Engineer: The target is ribonuclease Y from the Terrabacteria group, possibly just one domain of it, and the binder is a nanobody.

Target sequence: MERIAAIAESELFTRCLSGIEAAEVDRVFCRHGLPHLLDVARIAWILNLERGCGLRRDVVYAAALLHDIGRAAQYQTGEPHDEAGTRVAVEVLDALPEPLRFSGTDRAAILYAVGGHRGALAGREGDAHEGPATADVLARLIKEADGRSRACFSCAARDACYWSEERKNLSMDI

Starting nanobody: DVQLQESGGGLVQAGGSLRLSCAASGSLLKYSLVGWWRQAPGKEREFVARISRTGSILLADSVKGRFTISIDSAENTLALQMNRLKPEDTAVYYCFAFRDDTYWGQGTQVTVSS

Predicted starting complex, target first:
């Protein structure tokens, strides 16, 4: 978890996170600040444990913390957040102190989870590693955890939300 | 679901003008950050202009003073007025709308001949 503390304290991450929180001050729908990112990390970790996926905690938490970081740019110009997020995530991960950098395989998995197709390309540019099963499992857990993090059962904006009633989390089950 | 449809592209000589339009379904333009990006051949997408939900306008430096962005609420259309066009403005222009996700149109070609 020392790697996770370094990500959370990094200049670029904190600047982007502050930008997201500022853009969302009056947002009535689900917000993407630190509480959201931590919910995604914890839910993904629970799912990883319950399903025996074997993912490491720092990999799961890194992917969760970084998965929405591109929204800072998106709020400014509408840039797709997976493209912006991949760019920011590469810079954050590569700026970590050398003893705290992820392996090429883990870096590629994190970037794939953040940016999908774009993240996979960025992961390959630094290291020629292919870990399709691990990267795919991580990305699926982050995506599922992201969706399940929404507390629709207590949301004041539920009726105005663009999610269908079928898609919404209308009971507390995680 | 959201649909965006661009129109108004074409071929124009340098110094000329074009007006792009983007038709949106539902009330998307009223409640979204909306705007335009463009992509020239072999280059990455480039921001052009947007209007925030509160009406604040942002233009890329490369088009400031030449392009104007506006919304026609009655027709639910987003417009980009492009004046004093230059060959470097040649690109596919994409309209976008962002509320919770970003929605893109299919693009319209603008070609500026010298």
């Amino acid at each position: 978890m020392e790697r996770i503390a370094a990500i959370a304290e990094s200049e670029l991450f904190t600047r982007c996170l502050s930008g997201i929180e500022a853009a969302e001050v009056d947002r009535v729908f689900c917000r993407h600040g630190l509480p959201h990112l931590l919910d995604v990390a914890r839910i993904a970790w629970i799912l990883n444990l319950e399903r025996g996926c074997g993912l490491r905690r720092d990999v799961v938490y890194a992917a969760a913390l970084l998965h929405d970081i591109g929204r800072a740019a998106q709020y400014q110009t509408g840039e797709p957040h997976d493209e912006a997020g991949t760019r920011v995530a590469v810079e954050v991960l590569d700026a970590l102190p050398e003893p705290l950098r992820f392996s090429g395989t883990d870096r590629a998995a994190i970037l794939y989870a953040v940016g999908g197709h774009r993240g996979a390309l960025a992961g390959r540019e630094g290291d020629a590693h292919e870990g399709p099963a691990t990267a795919d499992v991580l990305a699926r857990l982050i995506k599922e955890a992201d969706g399940r993090s929404r507390a629709c059962f207590s949301c004041a904006a539920r009726d105005a939300c663009y999610w269908s009633e079928e898609r919404k989390n209308l009971s507390m089950d995680i | 679901d959201v649909q965006l449809q661009e129109s108004g592209g074409g071929l124009v000589q340098a110094g000329g003008s074009l007006r792009l339009s983007c038709a949106a379904s539902g009330s998307l333009l009223k409640y979204s950050l909306v705007g335009w990006w463009r992509q020239a051949p072999g280059k990455e997408r480039e921001f052009v202009a947007r209007i925030s939900r509160t009406g604040s306008i942002l233009l890329a430096d490369s088009v400031k003073g030449r392009f104007t962005i506006s919304i026609d609420s009655a027709e639910n259309t987003l417009a980009l007025q492009m004046n004093r066009l230059k060959p470097e403005d040649t690109a596919v222009y994409y309209c976008f709308a962002f509320r919770d996700d970003t929605y893109w149109g299919q693009g319209t070609q603008v070609t500026v001949s010298s």

Which part of the target are we looking at?

Analyst: The site combines helical residues A23, R71, Q74, Y75, Q76, T77 and H81 with loop residues R27, F29, H32, G78, E79, P80, R150 and Y162. Numbering runs sequentially along each chain, with no antibody scheme. All structures and binding effects here are computed, and none has been tested by experiment.

Engineer: The starting nanobody is our template. What does L33I+F96N+R99Y+T102I do to it?

Analyst: Predicted binding is reduced. One substitution is in CDR1 and the rest are in CDR3. Neither the template nor the variant settles into a reliable position on the target, so contacts cannot explain the drop.

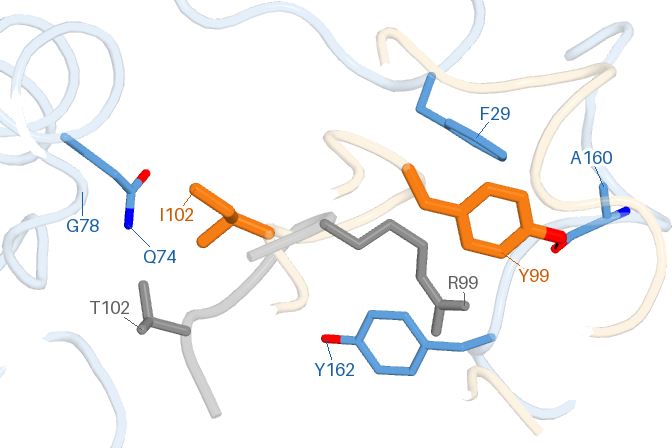
R99Y and T102I near target F29, Q74, G78, A160 and Y162, with old side chains in gray, new ones in orange and target residues in blue. Each close-up shows one of several predicted models, with close polar atoms joined by dashes; the discussion ignores those that don't recur across predictions.

Engineer: What about F96Y alone?

Analyst: Predicted affinity falls. This adds only a hydroxyl to a CDR3 ring. Burying a hydroxyl without a partner can be costly, but with the placement still uncertain, that is a guess.

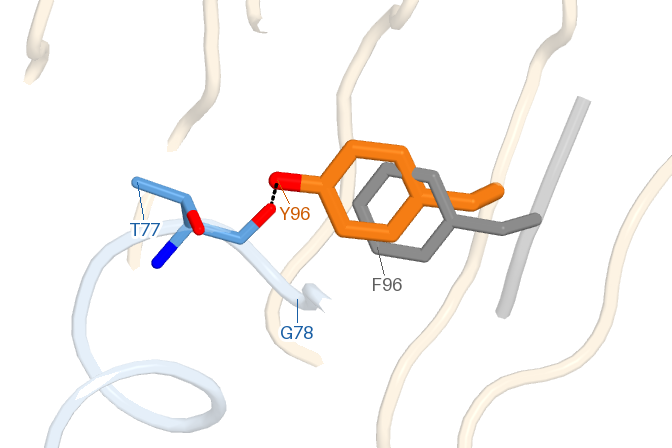
F96Y with target T77 and G78.

Engineer: And R50P+F98L?

Analyst: Predicted affinity is lower. CDR2 trades a charged side chain for a backbone-constraining proline, and CDR3 loses an aromatic ring. There is no dependable pose, and the two effects cannot be separated.

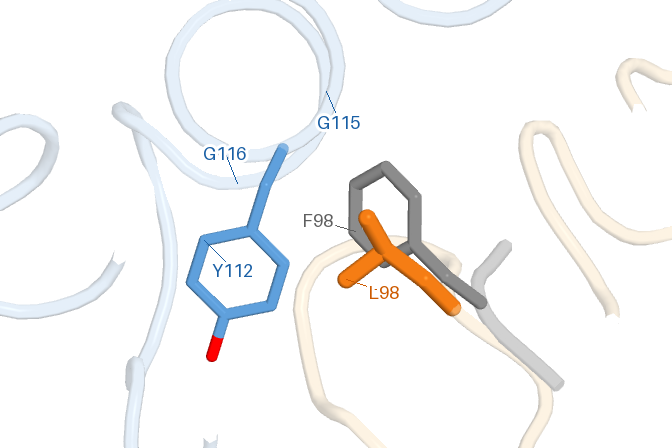
F98L near target Y112, G115 and G116, with the old binder laid onto the new pose.

Engineer: How does L33T fare?

Analyst: Predicted binding is essentially unchanged. A smaller, more polar residue in CDR1 leaves the docking as uncertain as before, and the template keeps its leucine.

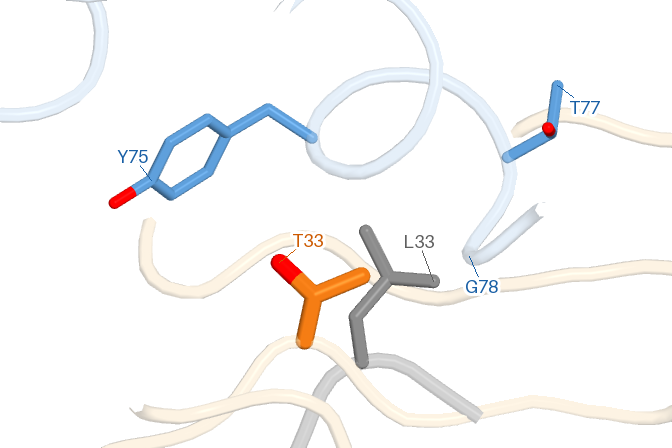
L33T with target Y75, T77 and G78.

Engineer: What happens with R50N?

Analyst: Predicted binding is reduced. Asparagine can still form hydrogen bonds, but it lacks arginine's reach and charge. Either could matter, though the unresolved pose does not show which.

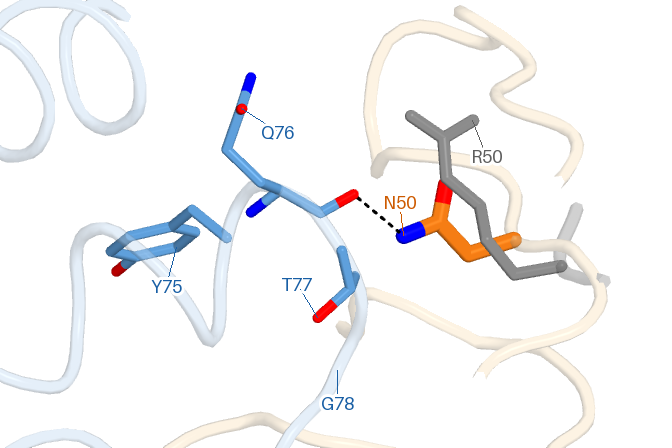
R50N with target Y75, Q76, T77 and G78.

Engineer: And D100G, in CDR3?

Analyst: Predicted affinity falls. Glycine removes a negative charge and makes the loop more flexible. The nanobody again has no trustworthy placement, so I cannot point to a lost contact.

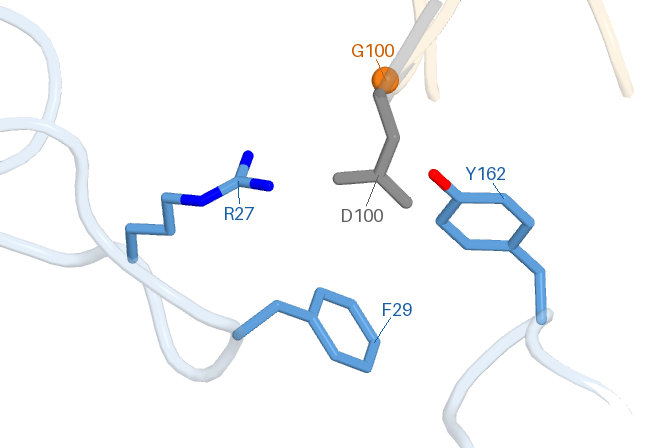
D100G with target R27, F29 and Y162.

Engineer: What does S32Y+F98M give?

Analyst: Predicted binding is improved, and a credible pose emerges. In CDR3, the binder's M98 lies against target Q74 and Y75, while its Y32 in CDR1 makes no consistent contact. Flexible methionine may fit that surface better than a rigid ring, but neither substitution is tested alone. Both go into the template.

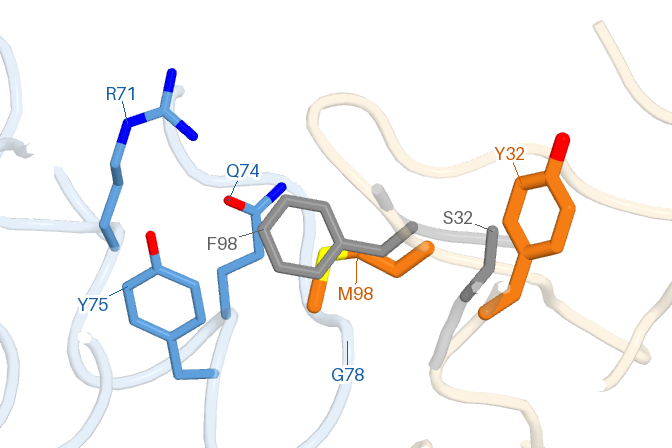
F98M and S32Y with target R71, Q74, Y75 and G78.

Engineer: On that template, what about L33P+L58Y?

Analyst: Predicted affinity stays about level, although the pose shifts. The binder's L33 rests on target Y75 and its L58, in CDR2, grazes Q76 and T77, but neither replacement keeps a lasting contact. The binder also loses a salt bridge from R45 to target E83, a hydrogen bond from R50 to the Q76 backbone, and F96's contact with T77.

In exchange, its Y31 meets target F29 and A160, and its Y32 meets F29. The gains apparently offset the losses, and the template stays as it is.

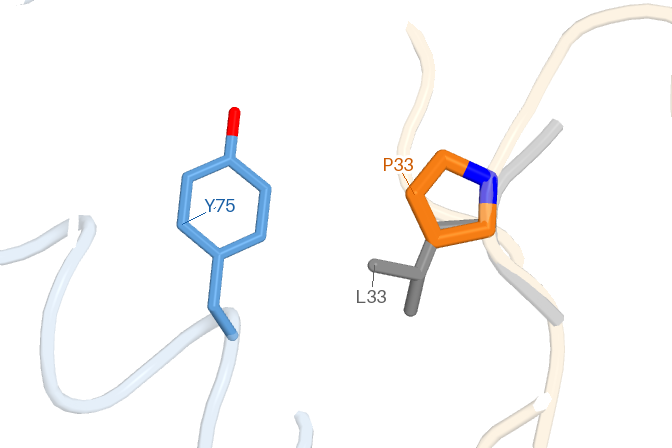
L33P near target Y75, with the old binder laid onto the new pose.

Engineer: What does D101P do in CDR3?

Analyst: It leaves predicted binding about the same. The aspartate only brushes target Q74 and H81, and proline gives that up. Next door, the binder's D100 swaps a backbone hydrogen bond to target R71 for a salt bridge, and its L33 gains contact with T77. D101 seems to contribute little, but the proline is not carried forward.

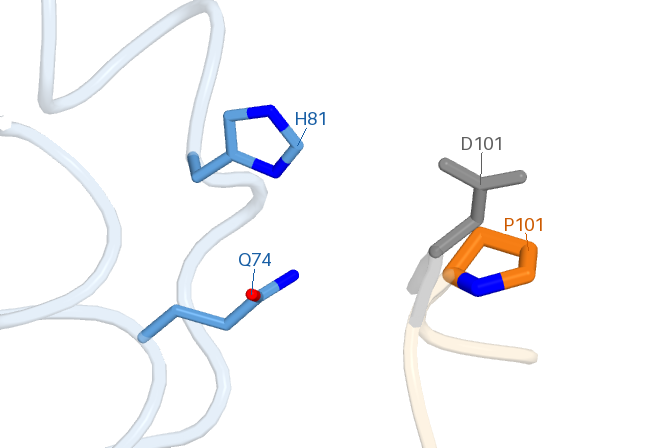
D101P with target Q74 and H81.

Engineer: How about S52E+S56D+R99E+D101E?

Analyst: Predicted affinity rises sharply, and this becomes the template. The binder's R99 has no stable partner, whereas E99 forms a salt bridge and a backbone hydrogen bond with target R27 and lies against F29 and Y162. E101, longer than the aspartate, reaches target R118 for a salt bridge. Positions 52 and 56, in CDR2, make no regular contact before or after.

Elsewhere, the binder's Y32 settles against target Y75, L33 against T77, and D100 pairs with R71. Acidic side chains plausibly suit this arginine-rich patch, but the credit belongs to the set as a whole.

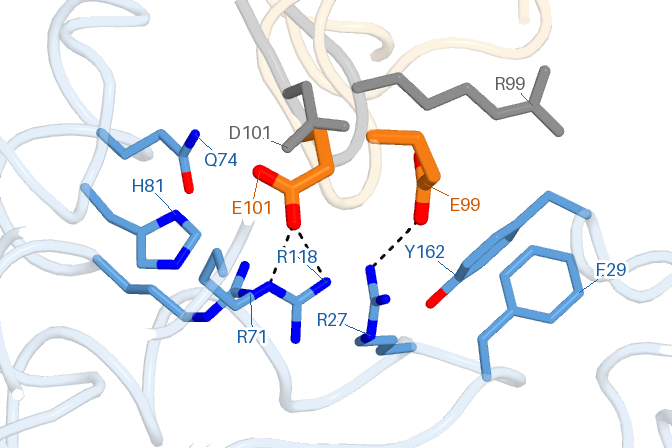
R99E and D101E with target R27, F29, R71, Q74, H81, R118 and Y162.

Engineer: What is the result of L33T+T102Q?

Analyst: Predicted binding is greatly reduced, and the pose becomes unreliable. In the template, L33 sits against target Y75 and T77, while T102 hydrogen-bonds to Q74 and the backbone of G78. Threonine offers less hydrophobic surface than leucine, and glutamine may be too long for those bonds. L33T alone is neutral on the starting nanobody, but that design has no defined interface to lose, so either substitution could be responsible here.

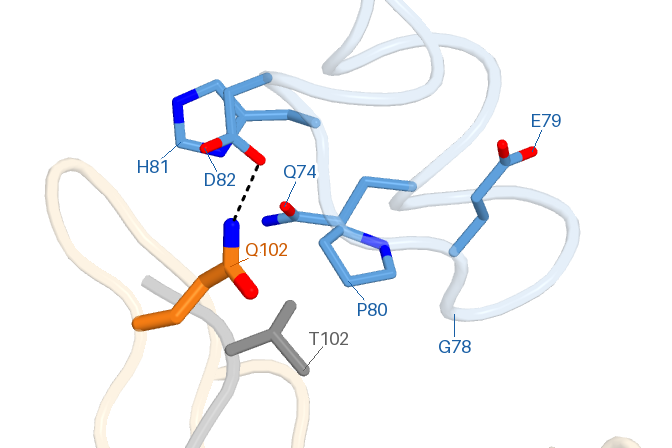
T102Q with target Q74, G78, E79, P80, H81 and D82.

Engineer: And Y32I+D100Y?

Analyst: Predicted affinity is much lower. The template's D100 forms salt bridges with target R27, R71 and R150, and hydrogen bonds with H32, Y162 and, through a backbone link, R71. Y100 lies against H32, R71, R118 and Y162 and hydrogen-bonds to R71 and Q74, but it cannot form salt bridges.

The binder's I32 only skims target R27 and Y75, where Y32 rests on Y75, and E99 loses its backbone hydrogen bond to R27. The new ring contacts seem a poor substitute for charge pairing, though position 32 may share the blame.

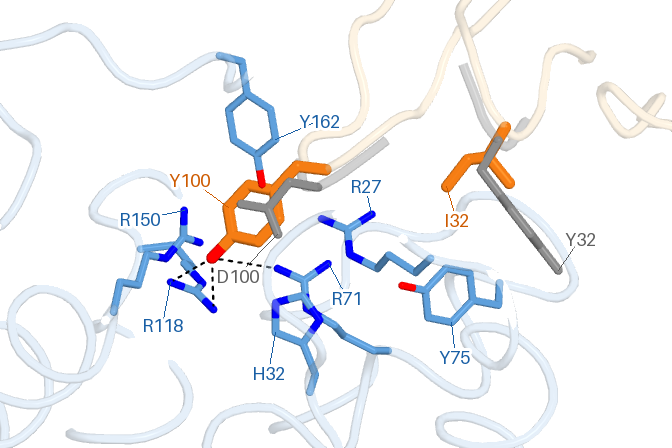
D100Y and Y32I with target R27, H32, R71, Y75, R118, R150 and Y162.

Engineer: What about K30S, in CDR1?

Analyst: Predicted affinity is higher, and the serine joins the template. Neither residue holds a contact with the target, so the contacts do not explain the gain. Removing a positive charge may help in approaching an arginine-rich site, or the loop may simply sit better.

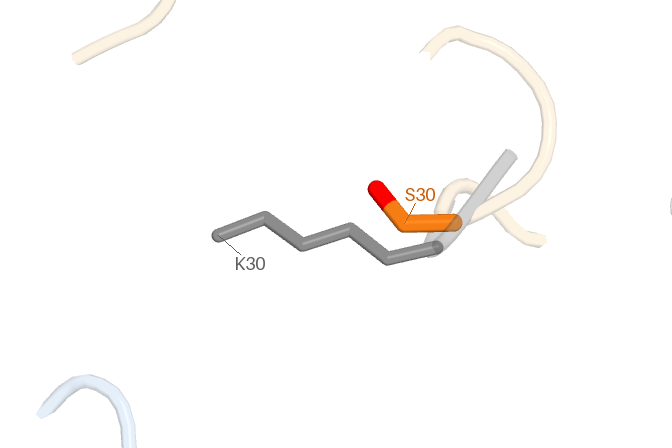
K30S, with no target residue close enough to be drawn.

Engineer: How does R50S+D100V do?

Analyst: Predicted affinity falls steeply, and the docking turns uncertain. The template's R50 hydrogen-bonds to the backbone of target Q76, which serine is probably too short to reach. Its D100 pairs with target R27 and R71 and hydrogen-bonds to Y162, which valine's side chain cannot do. Both losses may count.

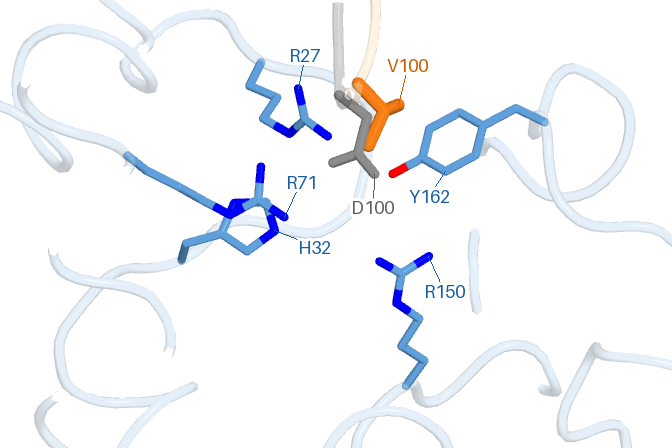
D100V near target R27, H32, R71, R150 and Y162, with the variant laid onto the earlier design's pose.

Engineer: And Y32L+R50K+F96Y+D100R?

Analyst: Predicted binding is strongly reduced, with no convincing pose left. The substitutions disturb the binder's Y32 against target Y75, its R50 bond to Q76, its F96 against T77 and G78, and its D100 salt bridges. An arginine at 100 would face target R27 and R71, so repulsion is likely, but this round isolates no single cause.

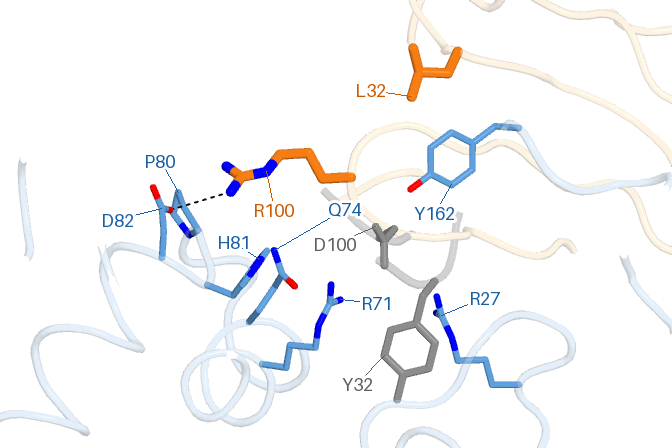
D100R and Y32L with target R27, R71, Q74, P80, H81, D82 and Y162.

Engineer: Which design comes out best overall?

Analyst: It is the one carrying K30S+S32Y+S52E+S56D+F98M+R99E+D101E. Its predicted binding is greatly improved over the start, and its interface is modeled with confidence.

Its sequence: DVQLQESGGGLVQAGGSLRLSCAASGSLLSYYLVGWWRQAPGKEREFVARIERTGDILLADSVKGRFTISIDSAENTLALQMNRLKPEDTAVYYCFAMEDETYWGQGTQVTVSS

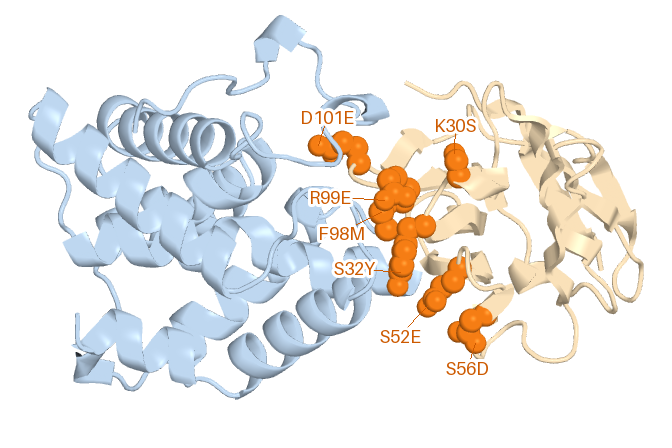
The whole final complex, with the target in pale blue, the binder in pale orange and side chains that differ from the start as orange spheres.

Engineer: So what does this target want from a binder?

Analyst: The predictions favor an acidic CDR3 facing the target's arginines. The binder's E99 pairs with R27 and lies against F29, while D100 pairs with R27 and R71 and hydrogen-bonds to Y162.

They also favor hydrophobic and aromatic side chains over the target's stretch from Q74 to P80. The binder's Y32, L33 and M98 gather around Y75, and L33, F96 and framework F47 cover T77. Framework W37 lies against E79 and bonds to the T77 backbone, and W104 rests on P80. Polar links complete the fit, with the long R50 reaching the Q76 backbone and the short T102 bonding to Q74 and G78.

The predictions argue against replacing the binder's D100 with neutral or positive residues, replacing R50, or making F96 more polar. Each such variant has lower predicted affinity, although the single substitutions come only from the uncertainly placed starting design. Aliphatic residues at 32 and glutamine at 102 also deserve caution, on evidence from combined substitutions alone.